Q: What surface does the binder, an antibody Fv, cover on this Pseudomonas response regulator?

Target: MENTLVLIIEDEPSLREFLVTLVEDIGGCAVAVDTVDAGLSLLPGQPWNLLVTDVNTPGRGDGWDVAWAAYKQDATLPVLVTSGGNGDLNGTLPPTALFVSKPWSLEQMTALLESRLCRTDAERQHAFQAPEA

Starting binder: VH: DVQLQESGPSLVKPSQTLSLTCSVTGDTIRTNAWSWIRKFPGNRLEYMGYVDYDGDAYYNPSLKSRISITRDTSKNQYYLDLNSVTTEDTATYYCANAPMQYWGQGTLVTVSA VL: DIVLTQSPATLSVTPGNSVSLSCRASQSVLKLLHWYQQKSHESPRLLIKAASIRVSGIPSRFSGSGSGTDFTLSINSVETEDFGMYFCQQGMILPYTFGGGTKLEIK

The predicted pose of the binder on its target:
Amino acid sequence: MENTLVLIIEDEPSLREFLVTLVEDIGGCAVAVDTVDAGLSLLPGQPWNLLVTDVNTPGRGDGWDVAWAAYKQDATLPVLVTSGGNGDLNGTLPPTALFVSKPWSLEQMTALLESRLCRTDAERQHAFQAPEA
Amino acid sequence: DVQLQESGPSLVKPSQTLSLTCSVTGDTIRTNAWSWIRKFPGNRLEYMGYVDYDGDAYYNPSLKSRISITRDTSKNQYYLDLNSVTTEDTATYYCANAPMQYWGQGTLVTVSA
Amino acid sequence: DIVLTQSPATLSVTPGNSVSLSCRASQSVLKLLHWYQQKSHESPRLLIKAASIRVSGIPSRFSGSGSGTDFTLSINSVETEDFGMYFCQQGMILPYTFGGGTKLEIK
Repeated sequence: MENTLVLIIEDEPSLREFLVTLVEDIGGCAVAVDTVDAGLSLLPGQPWNLLVTDVNTPGRGDGWDVAWAAYKQDATLPVLVTSGGNGDLNGTLPPTALFVSKPWSLEQMTALLESRLCRTDAERQHAFQAPEA
Repeated sequence: DVQLQESGPSLVKPSQTLSLTCSVTGDTIRTNAWSWIRKFPGNRLEYMGYVDYDGDAYYNPSLKSRISITRDTSKNQYYLDLNSVTTEDTATYYCANAPMQYWGQGTLVTVSA
Repeated sequence: DIVLTQSPATLSVTPGNSVSLSCRASQSVLKLLHWYQQKSHESPRLLIKAASIRVSGIPSRFSGSGSGTDFTLSINSVETEDFGMYFCQQGMILPYTFGGGTKLEIK
């Protein structure tokens, strides 16, 4: 998980800091913002390895918007989309995105982060390897 | 493996339009955002702008209305047009993907009468 | 625009010695500060992304640190192939900006 850069979009401060800590605990580097609009503005400027986004944050955009922007910008960038009460998938998710209902456990989120970061490495290098910590 | 290659004239006269092409291989420009950067004599780098996956562009305000970045997805190419050039536009021009991880080789454009 | 100030402008070093290059931002860029190397007649090469993440294929003698406004690129035991220009670049706020560069040269 070292040498990975994760964009986190989460408006709840305690959960945002928890996700940052979790990414750092598995050896990644996290940049966290509190709105989808802020996340959209940061997306093109860095070679991200994973996007983790809440569905609803203050502002105009939502987690579905940033998931699709990420896919259109980099079809290999995995996305985790989380929501506590807005899990309606009436629209479609891009192929690189997984939806995760809140509440999620530490163990569930750790496994997802590790799995998605492993997939990113495989997609970049054409060779897939699923490292276990 | 994404590869980018700049092409266009190496000499442009003042007041003309500088037009460059970036040819992209190993990925489609229908996705991603694609940038132009230039390096002046004296090692100053300037981010010029990008065109995104929807065909919308961002332009550095320092270039005002002189710049246009467009693309042709059928040719997998994107373009830089810089209008009304002066000798101060003499630079090496690079194309790159938006996060500037993959760069073209660069092309020197001299603006001279 | 965010101004990035690199120091020193020129750094002379004997191969085998270690060096540190500084980049200071006029306002916080969080960790979104990237380091490039550019040798004569070559394109910039991304070394370090997001302050501290070494890009695949970059030798372990390169490392980066910092957040906010103050950033450092360190090169342990400089090799002859390391001489050239080094630039920092911020990815926080458009337009993205570059530092003026540090020239690393043989002493």

A: The light chain covers the target's L5, C29 and V31 strands and the stretch from L42 to N49, while the heavy chain reaches K72 and Q73. Binder residues are labelled heavy or light and numbered sequentially along each chain. The structures are models, so every effect on binding is a prediction, not a measurement.

Q: Heavy T31 rests against target K72, and light I53 against target N3, L5 and C29. Would heavy T31→Y with light I53→H strengthen the grip?

A: No, the predicted grip is far weaker, with no reliable pose. Histidine may suit that largely nonpolar patch poorly, but either edit could be responsible.

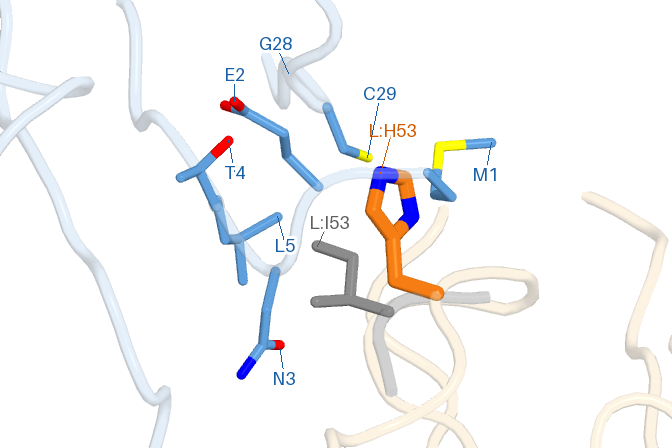
Light I53→H near target N3, L5 and C29, with the old side chain gray, the new one orange and the target blue. In every panel, a dashed line is a polar contact in that particular model; the text follows the consensus of the predictions, so the two can differ.

Q: Heavy Y53 touches target A69 and K72, and light L32 touches target V31, L42 and Q46. True or false: heavy Y53→K, light L32→M and light I53→K together outperform the baseline, still the starting design.

A: False, this mutant is predicted to do far worse, and its placement is uncertain. Plausibly, one lysine repels target K72 and the other puts charge against nonpolar residues.

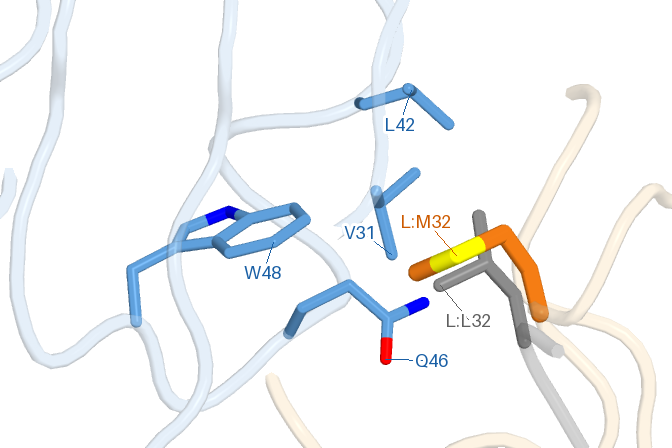
Light L32→M beside target V31, L42, Q46 and W48.

Q: Heavy N32 forms backbone hydrogen bonds with target K72 and Q73, and heavy A98 grazes target P44. What would you expect from heavy N32→D, heavy A98→D and light L32→F?

A: Expect much weaker binding. No dependable pose emerges, so added charge and added bulk both remain suspects.

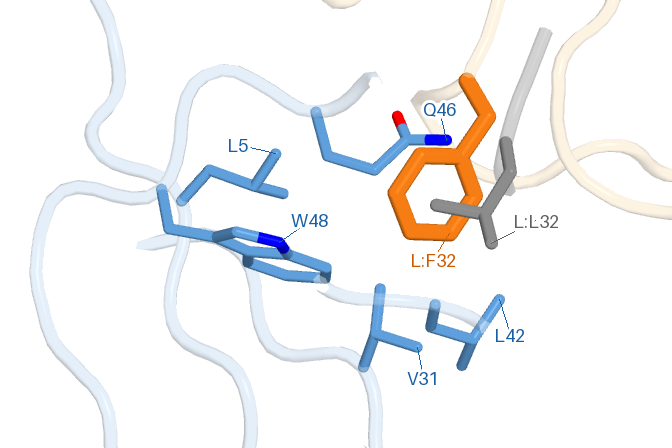
Light L32→F among target L5, V31, L42, Q46 and W48.

Q: Does heavy Y53→E, beside target K72, with light L32→H, beside target V31 and L42, disrupt association?

A: Yes, predicted association is badly disrupted, leaving no trustworthy pose. Glutamate could in principle pair with K72, but both edits give up hydrophobic packing, which may matter more.

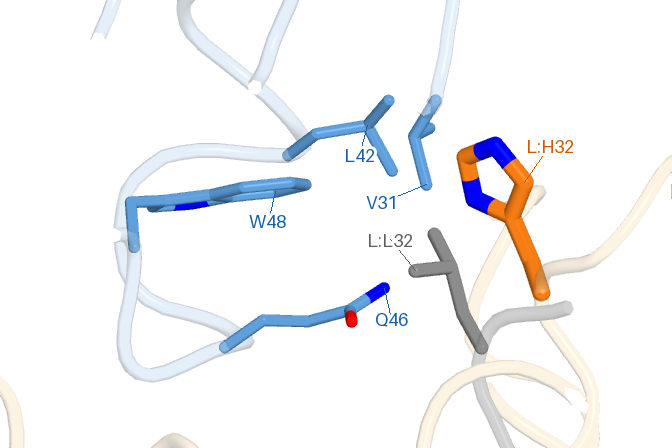
Light L32→H near target V31, L42, Q46 and W48.

Q: Light H34 touches target Q46 and hydrogen-bonds to it. Would light H34→L strengthen the grip?

A: Yes, predicted binding is far stronger, and this becomes the baseline. Leucine still packs against Q46, which trades a hydrogen bond with the light G91 backbone for one with the light A50 backbone. Light K49 also gains contact with target L5. Losing histidine's bond probably lets Q46 settle into a better position.

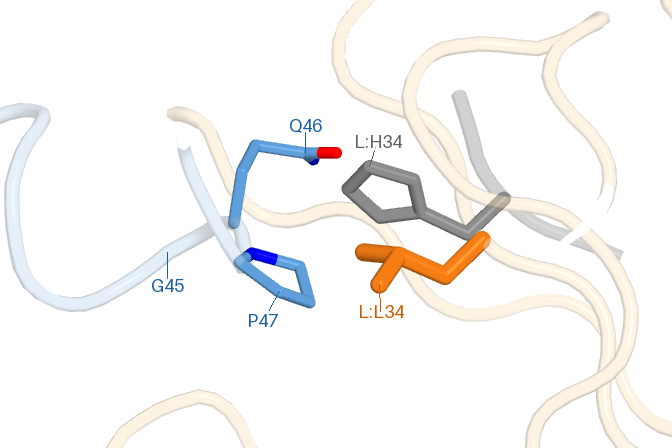
Light H34→L beside target G45, Q46 and P47.

Q: Heavy N32 now bonds to the target K72 backbone and touches Q73, while heavy Y102 has no consistent contact. True or false: heavy N32→D with heavy Y102→M outperforms the baseline.

A: False, it is predicted to underperform. Aspartate only brushes target K72 through A75. Heavy Y50 gains contact with target P44, and light Y96 bonds to the target S41 backbone, but these apparently cannot offset the lost K72 bond. An indirect effect of the methionine is also possible.

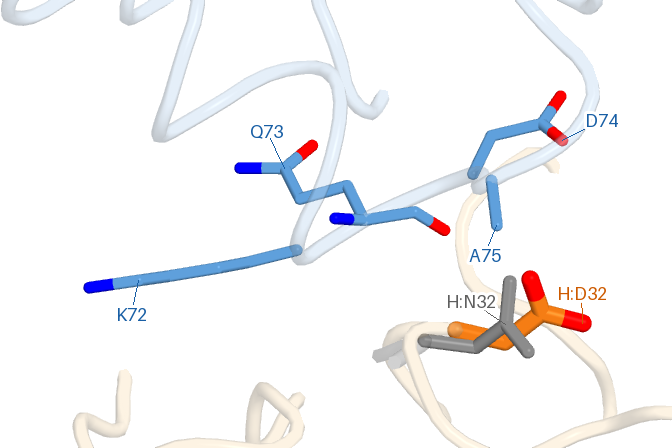
Heavy N32→D near target K72, Q73, D74 and A75.

Q: Light L34 lies against target Q46, and light R54 skims target N3. What would you expect from light L34→I and light R54→S, plus heavy N32→S beside target K72?

A: Expect weaker binding. The light positions keep their contacts, and the same P44 and S41 gains appear, but heavy S32 loses the backbone bond. As with aspartate, a loosened heavy loop is a plausible cause, though no edit is isolated.

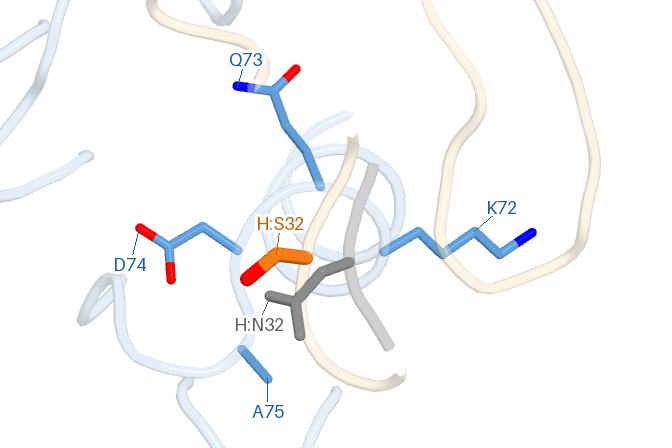
Heavy N32→S near target K72, Q73, D74 and A75.

Q: Heavy A33 touches target Q73, and light L32 now also reaches target W48. Light Y96 covers target P44 and G45, bonding to the G45 backbone. Does heavy A33→Q with light L32→Y and light Y96→T disrupt association?

A: Yes, severely in the prediction, which finds no convincing pose. Two positions grow and another loses its ring, so crowding or lost packing could explain it.

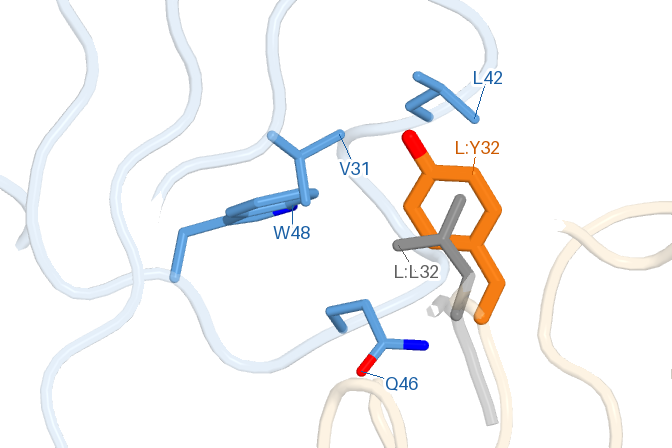
Light L32→Y beside target V31, L42, Q46 and W48.

Q: Would light I53→L, on the target's N3, L5 and C29 patch, with light Y96→W, over target P44 and G45, strengthen the grip?

A: Yes, the modelled grip strengthens, and both edits join the baseline. Leucine keeps the same partners, and tryptophan keeps the packing without the G45 bond. Heavy N32 gains hydrogen bonds to target Q73, and heavy Y53 packs against it. The whole Fv may sit better, but neither edit can take the credit alone.

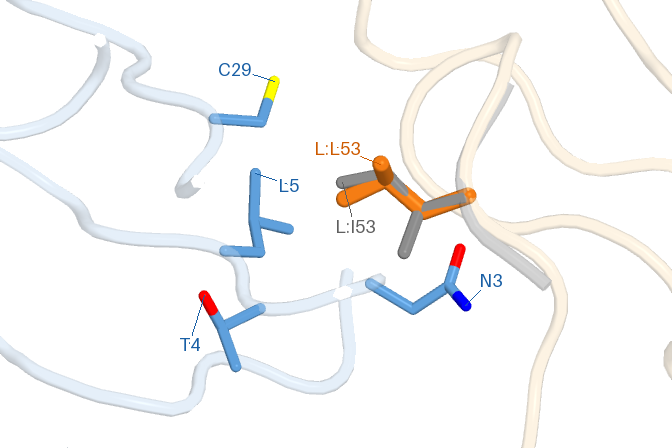
Light I53→L against target N3, T4, L5 and C29.

Q: Light S56 has no lasting contact with the target. True or false: light S56→P outperforms the baseline.

A: False, the two roughly tie in predicted binding. Proline makes no steady contact either, which likely explains it, and serine stays.

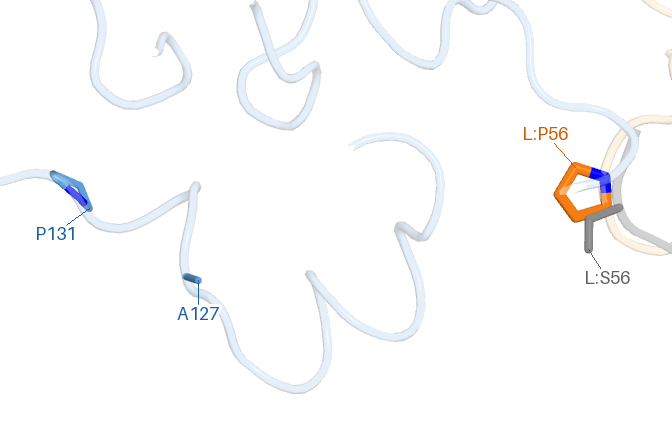
Light S56→P with target A127 and P131.

Q: What would you expect from light L32→W alone, where leucine nestles among target V31, L42, Q46 and W48?

A: Expect far weaker binding, with no credible pose. This edit is isolated, and the likeliest reason is that the hollow cannot hold so large a ring.

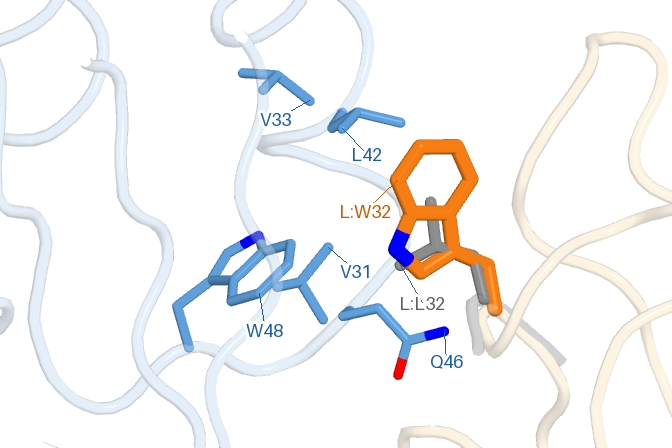
Light L32→W among target V31, V33, L42, Q46 and W48.

Q: Heavy P99 lies against target P44, Q46 and P47. Does heavy P99→F disrupt association?

A: Yes, predicted association drops sharply. Phenylalanine keeps those partners and adds target Q73 and D74, but Q73 loses its bonds to heavy N32 and its contact with heavy Y53. The ring seems to intrude where the neighbouring loops engage, so touching more is no gain.

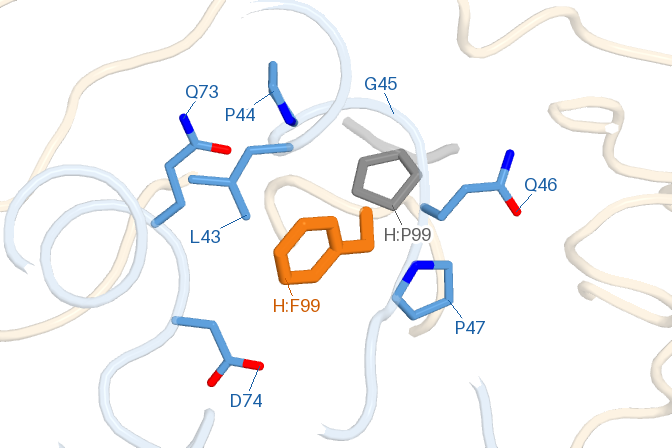
Heavy P99→F near target P44, Q46, P47, Q73 and D74.

Q: Light K49 touches target P47 and hydrogen-bonds to its backbone and to target N49. Would light K49→Q strengthen the grip, alongside light L32→Q in the hollow and light L53→H by target L5?

A: No, the predicted grip is far weaker and the pose unresolved. Two hydrophobic contacts turn polar while the lysine is shortened, and any of these could be costly.

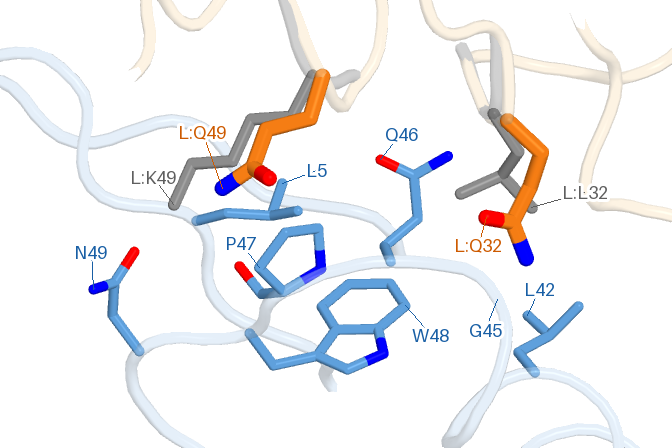
Light L32→Q and K49→Q, laid onto the baseline's pose, near target L5, L42, Q46, P47, W48 and N49.

Q: True or false: light L32→F by itself, against target V31, L42, Q46 and W48, outperforms the baseline.

A: False, it is predicted to fall far short, with no settled pose. Phenylalanine is hydrophobic too, so leucine's size and shape appear to matter as well as its chemistry.

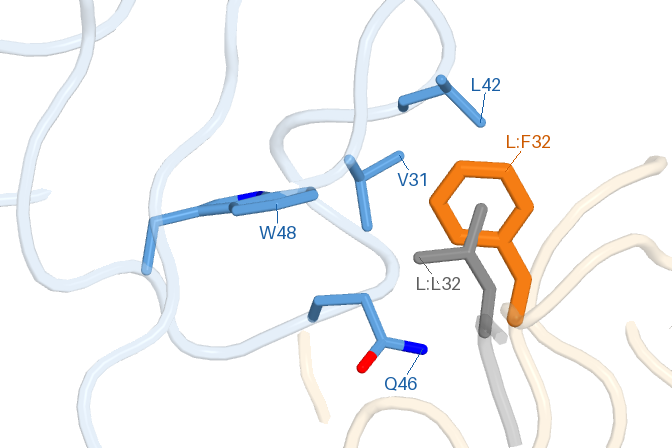
Light L32→F beside target V31, L42, Q46 and W48.

Q: Heavy N32 bonds to target K72 and Q73, while heavy I29 and light L30 have no regular contacts. What would you expect from heavy I29→S, heavy N32→G and light L30→D?

A: Expect stronger binding, and all three enter the baseline. Heavy G32 keeps the Q73 backbone bond, heavy S29 adds one with target A75, and heavy R30 engages target D74 and T76. Light D30 stays clear. Target P44 swaps heavy P99 for heavy A98, and Q73 loses contacts with heavy Y53 and A98. Glycine may let the loop lie along the target in a way aspartate and serine do not, though its share is unknown.

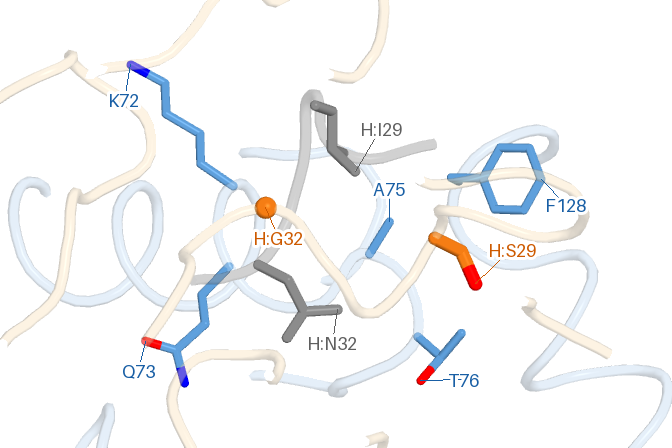
Heavy N32→G and I29→S near target K72, Q73, A75 and T76.

Q: Light K49, a framework residue, packs against target L5 and P47 and bonds to the P47 backbone and N49. Does light K49→L disrupt association?

A: Yes, predicted association weakens, so lysine stays. Leucine touches only P47 and cannot make the hydrogen bonds. Heavy P99 and light L46 lose P47, and light L34 loses target Q46, despite new heavy-chain contacts with target G45 and Q73. The position probably needs lysine's reach and polar tip.

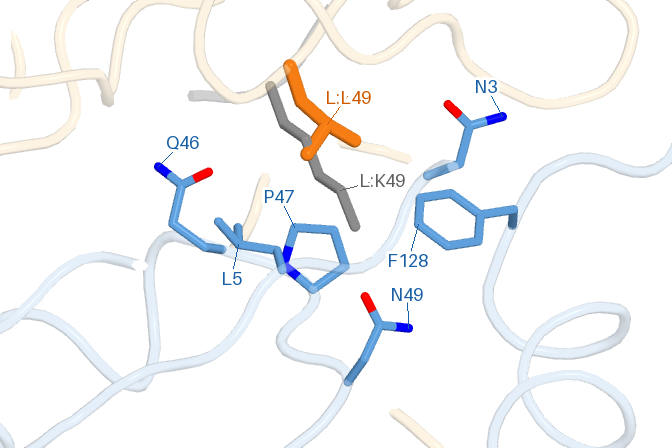
Light K49→L near target L5, Q46, P47 and N49.

Q: Which design comes out best?

A: The one carrying heavy I29→S and N32→G with light L30→D, H34→L, I53→L and Y96→W. It is predicted to bind far better than the start, with a confidently modelled interface.

Final binder: VH: DVQLQESGPSLVKPSQTLSLTCSVTGDTSRTGAWSWIRKFPGNRLEYMGYVDYDGDAYYNPSLKSRISITRDTSKNQYYLDLNSVTTEDTATYYCANAPMQYWGQGTLVTVSA VL: DIVLTQSPATLSVTPGNSVSLSCRASQSVDKLLLWYQQKSHESPRLLIKAASLRVSGIPSRFSGSGSGTDFTLSINSVETEDFGMYFCQQGMILPWTFGGGTKLEIK

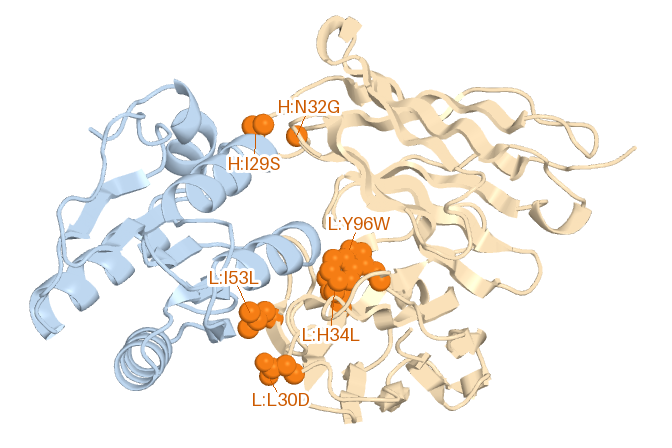
The final complex, target pale blue and binder pale orange, with side chains that differ from the start as orange spheres.

Q: What does this target want from a binder?

A: The predictions favor close packing around target P44 to P47: leucine at light 34, compact proline at heavy 99, and lysine at light 49 to supply hydrogen bonds. Light 32 favors leucine in the hollow by target V31 and L42. Tryptophan at light 96 and leucine at light 53 are supported as a pair, covering target P44 and G45 and the L5 patch.

Along target K72 to T76, the models favor backbone pairing through heavy S29 and G32, with heavy R30 forming a salt bridge to target D74 and heavy D54 to target K72.

They argue against aromatic rings at light 32 or heavy 99, and against leucine at light 49. Polar or charged replacements at light 32 or either chain's position 53, and aspartate or serine at heavy 32, also look unpromising, though that evidence comes only from combined edits.